Side-chain edits in a nanobody directed at feline APOBEC-3Ca

The starting design was a 121-residue nanobody (VHH), modelled with all three CDR loops against the cat DNA dC->dU-editing enzyme APOBEC-3Ca.

Target sequence: MEPWRPSPRNPMDRIDPNTFRFHFPNLLYASGRKLCYLCFQVETEDYFSCDDSDRGVFRNKVHPWARCHAEQCFLSWFRDQYPYRDEYYNVTWFLSWSPCPTCAEEVVEFLEEYRNLTLSIFTSRLYYFWDPNYQEGLCKLWDAGVQLDIMSCDDFKHCWDNFVDHKGMRFQRRNLLKDYDFLAAELQEILR

Starting sequence: QVQLVESGGGVVQPGRSLRLSCAASGFTILYNLMGWYRQAPGKQRELVASIRGAGGKTNYADSVKGRFTISRDNSKNTMYLQMNSLKPEDTAVYYCAKLQFRYGELDAAYWGQGTQVTVSS

Modelled complex:
């Protein structure tokens, strides 16, 4: 018996520059940043496609009867848009918060479903990095072949150029890389 | 921690074969995108072969197609490069790497220390 799934939702094209600057900084502690944003790229190895990437942004939903983490929104959308399980896909996520344990398990199951899919996750911050259940979730992703890294300056610049409706505003990296070294070291320790 | 340890390099005559091994620890090679690079003296490091995912799709540089075969043994967490019909042009340090896609391009996330292959009479 298949579990119930909500209908897929379409992603946003881009996010507002102030939203990006607020939600994506590398911060060890980020009080008030309750929303999770997921910027994605999907690339297929279809030789004849001139437009071989899909891009978009999901945000988590907190509606009482339709709760959905950004990761879950992506997975539902991806299954609808890319129904061919045997195709080769390269998927990149840029997350404002690393996955929770439930999302980590759902991603592992998804990768068993799409055996030729490669997933890379670049996260701005580590969600509950001190909690063993959250650490175990990240380890399960790593053990399933998911690349996991903390977003660096090149990643922020890439996101600014491709997922932010910046309208000619200049890219400001100074406030984005605040706790990068600590977060990168913490992730390395978790994945040991 | 991620570690990649190459072995199997040596000195061989042209036309002979070598098999390189890359033992991985700290991650499971089965689900990961893995590759072999080589660097000849005075040249840039180049991707020679790659293998990805549970399906094991392989790709090869044109210069080695039909001569080199990448494979893996998931029970030993080890990747291999079978190099047949070796030529002096294949002389290089060979590196195994754990790869990632970033910005639509392959990039090496982790490298081994390399193993020397020398093809000479």
């Amino acid at each position: 018996m298949e579990p119930w799934r909500p209908s897929p939702r379409n992603p946003m094209d881009r996010i507002d520059p102030n939203t990006f600057r607020f939600h994506f900084p590398n911060l060890l502690y980020a009080s008030g940043r309750k929303l999770c944003y997921l910027c994605f790229q999907v690339e297929t190895e279809d030789y004849f496609s001139c437009d071989d990437s899909d891009r978009g942004v999901f945000r988590n939903k907190v509606h009482p009867w339709a709760r959905c983490h950004a990761e879950q929104c992506f997975l539902s959308w991806f299954r609808d848009q890319y129904p061919y399980r045997d195709e080769y896909y390269n998927v990149t996520w840029f997350l404002s918060w690393s996955p929770c344990p439930t999302c980590a398990e759902e991603v592992v199951e998804f990768l068993e479903e799409y055996r030729n899919l490669t997933l890379s996750i670049f996260t701005s911050r580590l969600y509950y990095f001190w909690d063993p259940n959250y650490q175990e979730g990240l380890c399960k992703l790593w053990d399933a072949g998911v690349q996991l890294d903390i977003m660096s300056c090149d990643d922020f610049k890439h996101c600014w150029d491709n997922f932010v409706d910046h309208k000619g505003m200049r890219f400001q990296r100074r406030n984005l890389l605040k706790d990068y070294d600590f977060l990168a070291a913490e992730l390395q320790e978790i994945l040991r | 921690q991620v570690q990649l340890v190459e072995s199997g390099g040596g000195v061989v005559q042209p036309g002979r074969s070598l098999r390189l091994s890359c033992a991985a620890s700290g991650f499971t090679i089965l689900y990961n995108l893995m590759g072999w690079y080589r660097q000849a003296p005075g040249k840039q490091r180049e991707l020679v072969a790659s293998i990805r995912g549970a399906g094991g799709k392989t790709n090869y540089a044109d210069s080695v197609k039909g001569r080199f075969t990448i494979s893996r043994d998931n029970s030993k967490n080890t990747m291999y490069l079978q190099m047949n019909s070796l030529k002096p042009e294949d002389t290089a340090v060979y590196y195994c790497a754990k790869l990632q896609f970033r910005y639509g391009e392959l990039d090496a996330a982790y490298w081994g220390q390399g193993t020397q292959v020398t093809v000479s009479s």

Residues were numbered sequentially along each chain, without an antibody scheme. The binder's Val2, Gly26, Phe27 and Tyr110 gathered around target Trp142. In CDR2, Arg52 and Lys57 formed salt bridges with target Glu45, while the backbone hydrogen-bonded to target Arg115 and Asn116. CDR3 lay across the target's strands at Asn90, Phe122 and Gln147 and reached the helix bearing Asp155.

Nothing was measured in a laboratory: every structure and outcome was computed. Each round edited the template, meaning the best design up to that point.

1. The first round put leucine in place of Tyr31, isoleucine in place of Arg52 and asparagine in place of Gln100, and the predicted effect was unfavorable for binding. Tyr31 had rested on target Ala144, and Gln100 had hydrogen-bonded to target Gln147. Arg52 had supplied a salt bridge and several hydrogen bonds that an isoleucine side chain could not make. The variant could not be placed reliably, so no edit could be singled out, and the template stood.

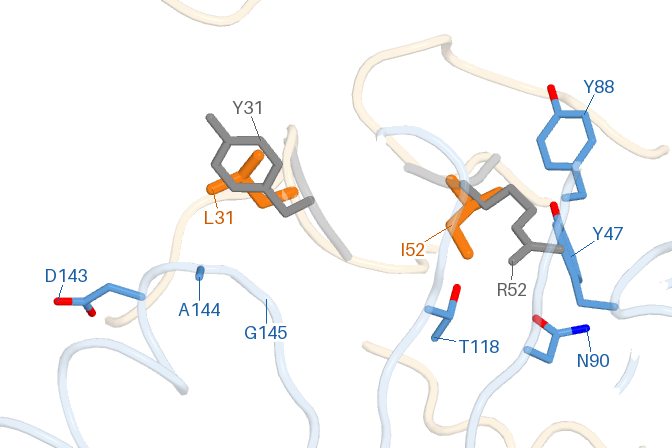
Isoleucine in place of Arg52 and leucine in place of Tyr31, with old side chains gray, new ones orange, and target residues including Tyr88, Asn90 and Ala144 blue. Dashes in these pictures mark polar contacts in a single prediction; only those that persist from model to model count as bonds in the text.

2. Against the target, the variant with asparagine in place of Tyr31 was predicted to perform on par with the template. This CDR1 residue still touched target Ala144 and added a hydrogen bond to its backbone. Elsewhere, binder Leu47 met target Tyr47 and Phe48, but Lys57 lost its salt bridge to target Glu45. Gains and losses may have cancelled, and the edit was not kept.

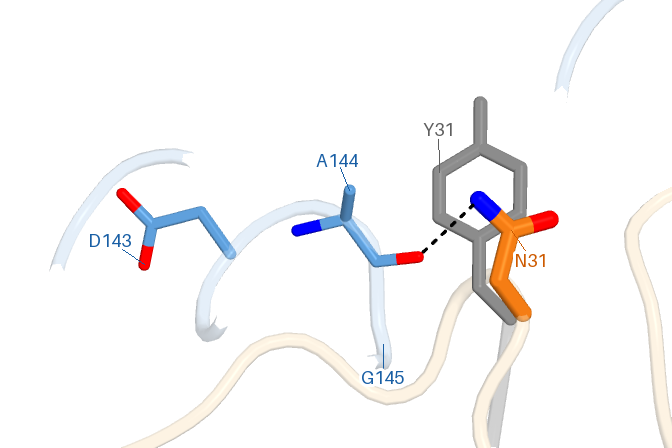
Asparagine in place of Tyr31, beside target Asp143, Ala144 and Gly145.

3. With lysine in place of Tyr31, aspartate in place of Gly55 and serine in place of Asp107, the nanobody bound better than the template, according to the prediction. Lys31 stayed on target Ala144, position 55 lost its backbone hydrogen bond to target Asn116, and position 107 in CDR3 made no lasting contact before or after. Binder Tyr103 gained packing against target Phe94. These contacts did not clearly explain the gain; all three edits were carried forward.

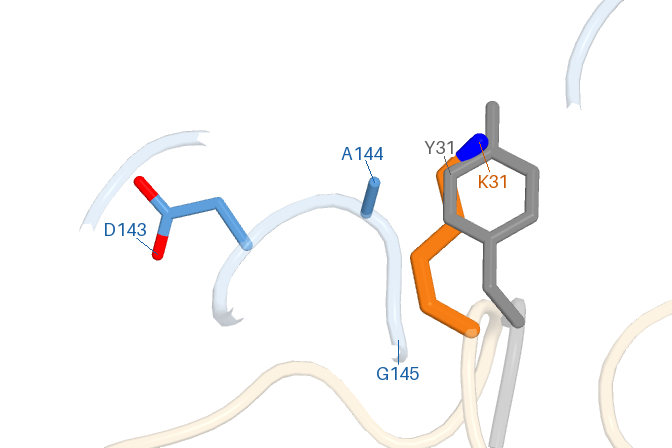
Lysine in place of Tyr31, beside target Asp143, Ala144 and Gly145.

4. For leucine in place of Lys31, the model expected binding to rise. Both side chains lay against target Ala144, and binder Asp55 now also touched target Tyr88. Leucine plausibly suited alanine's small nonpolar surface, covering it without the charge or polar groups of lysine, asparagine and tyrosine. It entered the template.

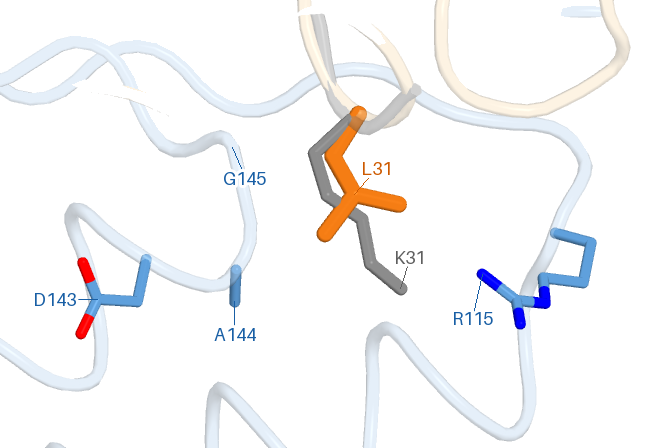
Leucine in place of Lys31, with target Arg115, Asp143, Ala144 and Gly145.

5. Binding was evaluated for tryptophan in place of Arg52, tyrosine in place of Ala54 and asparagine in place of Arg102, which together hurt it severely in the prediction. The arginines had formed salt bridges with target Glu45 and Asp155, respectively, and Ala54 had sat against target Tyr88. No dependable arrangement emerged. Lost charge pairing or crowding by two large rings in CDR2 could have been responsible, and the edits were dropped.

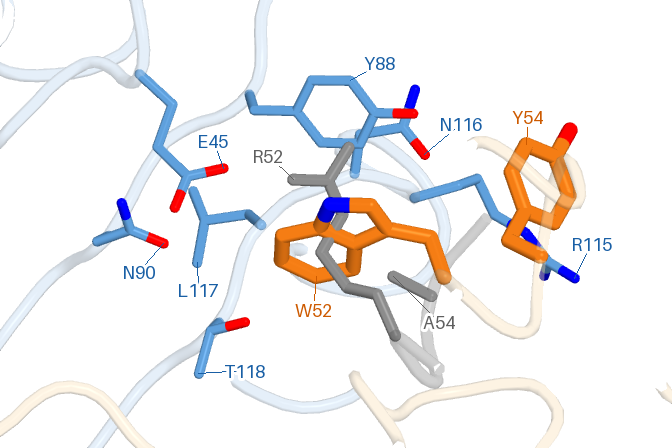
Tryptophan in place of Arg52 and tyrosine in place of Ala54, near target Glu45, Tyr88, Arg115 and Asn116.

6. What phenylalanine in place of Ala54, glutamate in place of Phe101 and valine in place of Tyr110 did to predicted binding was reduce it sharply. Ala54 had contacted target Tyr88, Phe101 had covered target Asn90, and Tyr110 had only grazed target Trp142 and Asp149. The new complex was too uncertain to read, although a charge at a packing position and extra bulk in CDR2 were both possible costs. The template was retained.

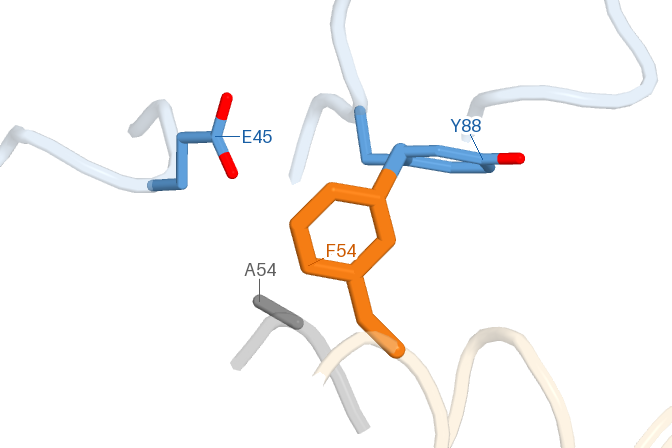
Phenylalanine in place of Ala54, near target Glu45 and Tyr88, with the old binder laid onto the new pose.

7. Asparagine in place of Gln100, made alone, was computed to be neutral for binding. The shorter amide still lay against target Gln147, which lost its hydrogen bond with binder Lys98 but gained one with the backbone of binder Phe101. Arg102 added a salt bridge to target Asp149. CDR3 apparently absorbed the shortening by exchanging contacts, and the template kept glutamine.

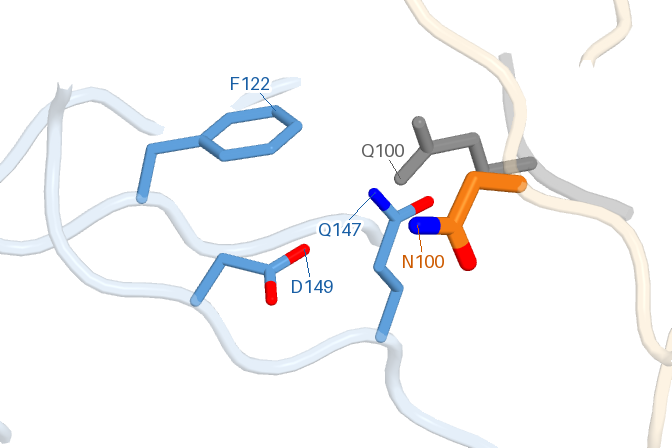
Asparagine in place of Gln100, with target Phe122, Gln147 and Asp149.

8. Against the target, a variant with phenylalanine in place of Lys98, leucine in place of Phe101 and arginine in place of Tyr103 was modelled as performing far worse than the template. Lys98 had hydrogen-bonded to target Gln147, and Phe101 had rested on target Asn90. Tyr103 had fitted against target Phe94 and His158 while hydrogen-bonding to Asp154 and Asp155. Arginine perhaps could not reproduce that fit despite the nearby acids, but the variant had no trustworthy placement to confirm this. None of these edits was kept.

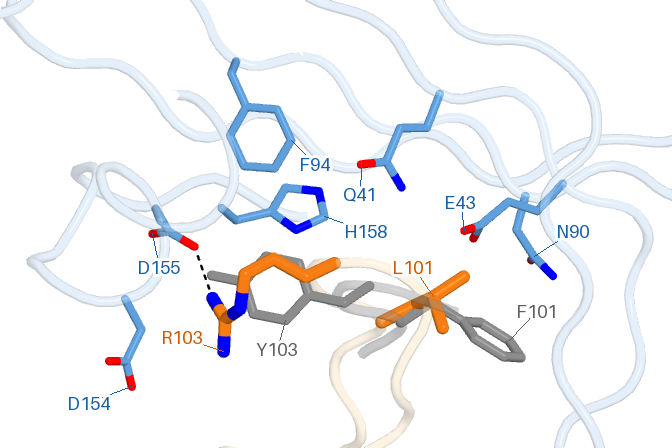
Arginine in place of Tyr103 and leucine in place of Phe101, with target Asn90, Phe94, Asp155 and His158.

9. According to the prediction, the variant with tryptophan in place of Arg102 bound far worse than the template. Arginine had lain along target Phe122 and paired with target Asp155. Tryptophan offered a broad packing surface but no charge, and this edit alone left the nanobody's position unresolved. The site therefore seemed to need a slender, positive side chain, and arginine stayed.

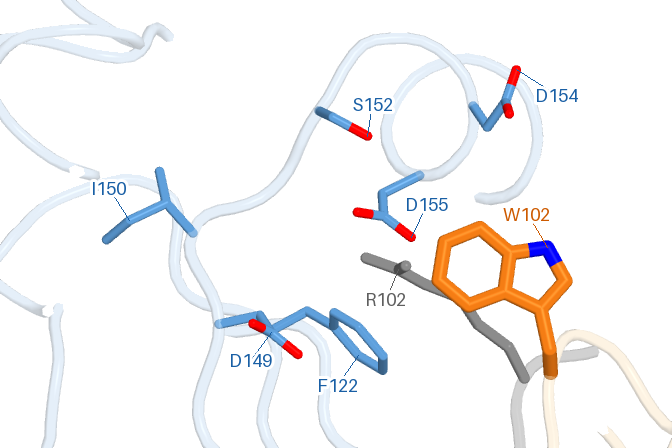
Tryptophan in place of Arg102, with target Phe122, Asp149 and Asp155.

10. For threonine in place of Phe101, binding was expected to fall. The ring had packed against target Asn90, whereas threonine merely brushed target Asn90, Ser120, Phe122 and Gln147. The small side chain probably left this stretch of strands poorly covered, and a new salt bridge from Arg102 to target Asp149 did not compensate. The template was unchanged.

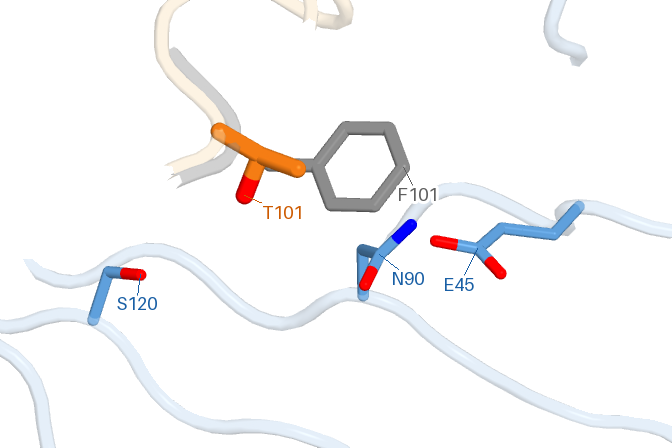
Threonine in place of Phe101, with target Glu45, Asn90 and Ser120.

11. Binding was evaluated for proline in place of Leu33, isoleucine in place of Arg52 and glycine in place of Asp55, which together were predicted to help it. The nanobody shifted on the target. Pro33 in CDR1 met target Thr118, whereas leucine had lacked a steady partner. Position 52 gave up its salt bridge to target Glu45 but stayed against Tyr88. Gly55 recovered its backbone hydrogen bond to target Asn116, and the backbone of binder Ala54 bonded to target Arg115 and Asn116. A closer fit between these loops may have outweighed the lost charge pair. All three edits were adopted; since Ile52 had also appeared in round 1, its value possibly depended on the accompanying edits.

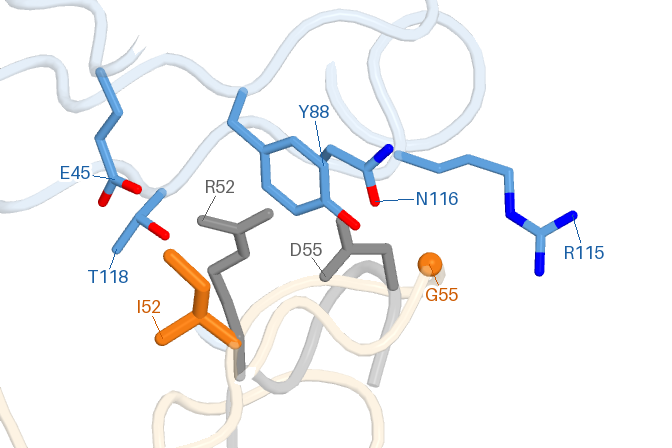
Isoleucine in place of Arg52 and glycine in place of Asp55, with target Glu45, Tyr88, Arg115 and Asn116.

12. What leucine in place of Pro33, aspartate in place of Gln100 and valine in place of Leu106 did to modelled binding was reduce it greatly. Pro33 had touched target Thr118 and Gln100 had hydrogen-bonded to target Gln147, while Leu106 had no consistent partner. Losing the proline or bringing an acid toward an acidic surface might have mattered, but no credible complex was obtained. The edits were discarded.

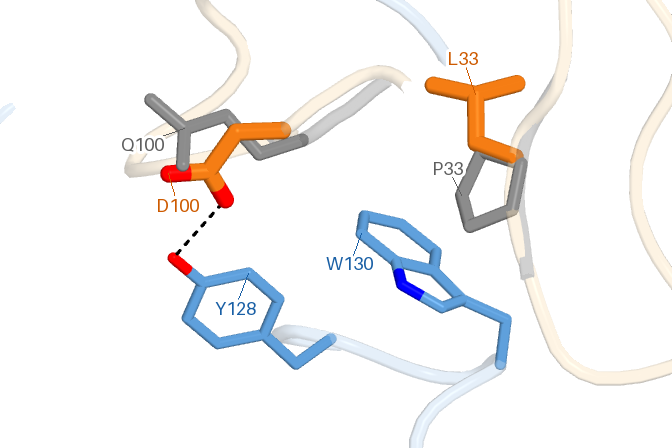
Aspartate in place of Gln100 and leucine in place of Pro33, with target Tyr128 and Trp130 and the old binder laid onto the new pose.

13. Aspartate in place of Ala54 had a predicted effect that was slightly favorable for binding. This CDR2 residue kept its packing against target Arg115 and its backbone hydrogen bonds to Arg115 and Asn116, and added a salt bridge to Arg115. The modest gain was consistent with a charge pair supplementing an existing fit. The edit joined the template.

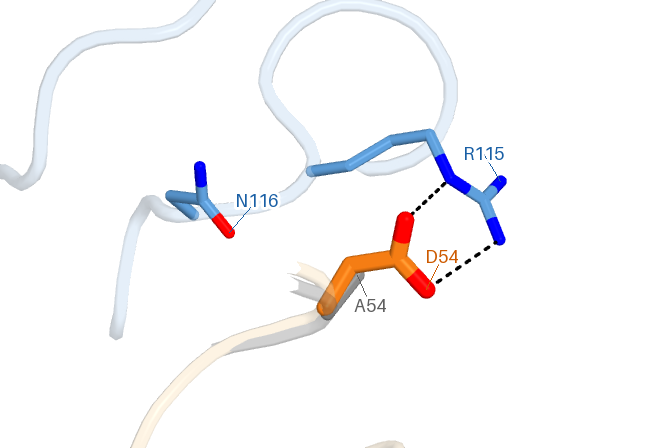
Aspartate in place of Ala54, beside target Arg115 and Asn116.

14. Against the target, the variant with isoleucine in place of Gly26, serine in place of Pro33 and glutamate in place of Asp54 was predicted to perform far worse than the template. The backbone of Gly26 had hydrogen-bonded to target Trp142, Pro33 had lightly touched target Thr118, and Asp54 had paired with target Arg115. Replacing glycine and proline could have reshaped CDR1, and glutamate lengthened the acid's reach. With the binder's placement uncertain, the cause remained open, and the template stood.

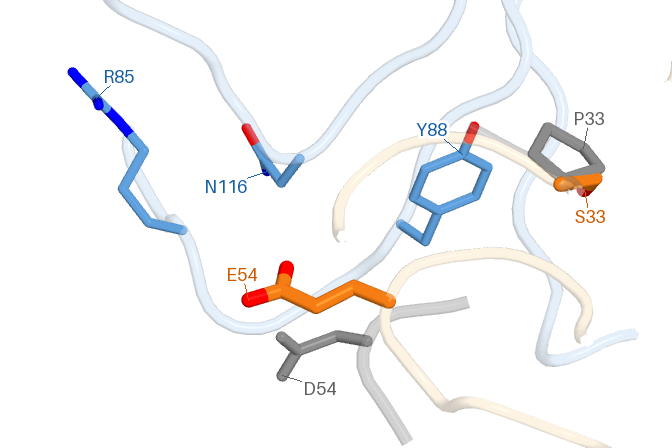
Glutamate in place of Asp54 and serine in place of Pro33, with target Arg85, Tyr88 and Asn116 and the old binder laid onto the new pose.

The best design overall came from round 13 and ranked far above the start in predicted binding, with a confidently modelled interface. It differed from the start by Leu31, Pro33, Ile52, Asp54 and Ser107.

Final sequence: QVQLVESGGGVVQPGRSLRLSCAASGFTILLNPMGWYRQAPGKQRELVASIIGDGGKTNYADSVKGRFTISRDNSKNTMYLQMNSLKPEDTAVYYCAKLQFRYGELSAAYWGQGTQVTVSS

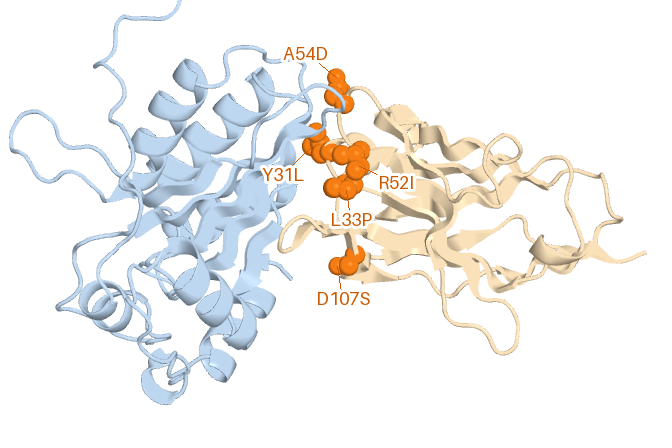
The whole final complex, with the target pale blue, the binder pale orange, and side chains that differ from the start as orange spheres.

The predictions favored a binder anchored through CDR3. Single edits supported arginine at 102, which finally paired with target Asp149 and Asp155, and a large nonpolar ring at 101 over target Asn90 and Thr118. Tyr103 against the target's Asp155 helix also appeared important, although it was never edited alone. Either amide served at 100, opposite target Gln147.

In CDR1, the predictions favored leucine at 31 against target Ala144. In CDR2, they favored backbone pairing with target Arg115 and Asn116, helped slightly by aspartate at 54. Pro33, Ile52 and Gly55 were supported only as a group, and Ser107 had no demonstrated role. Binder Val2, Gly26, Lys98 and Tyr110 completed the interface around target Trp142. The clearest things to avoid were a bulky neutral residue at 102 and a small polar one at 101; combinations that placed an aromatic ring at 54 or removed Pro33 were also predicted to bind much more weakly.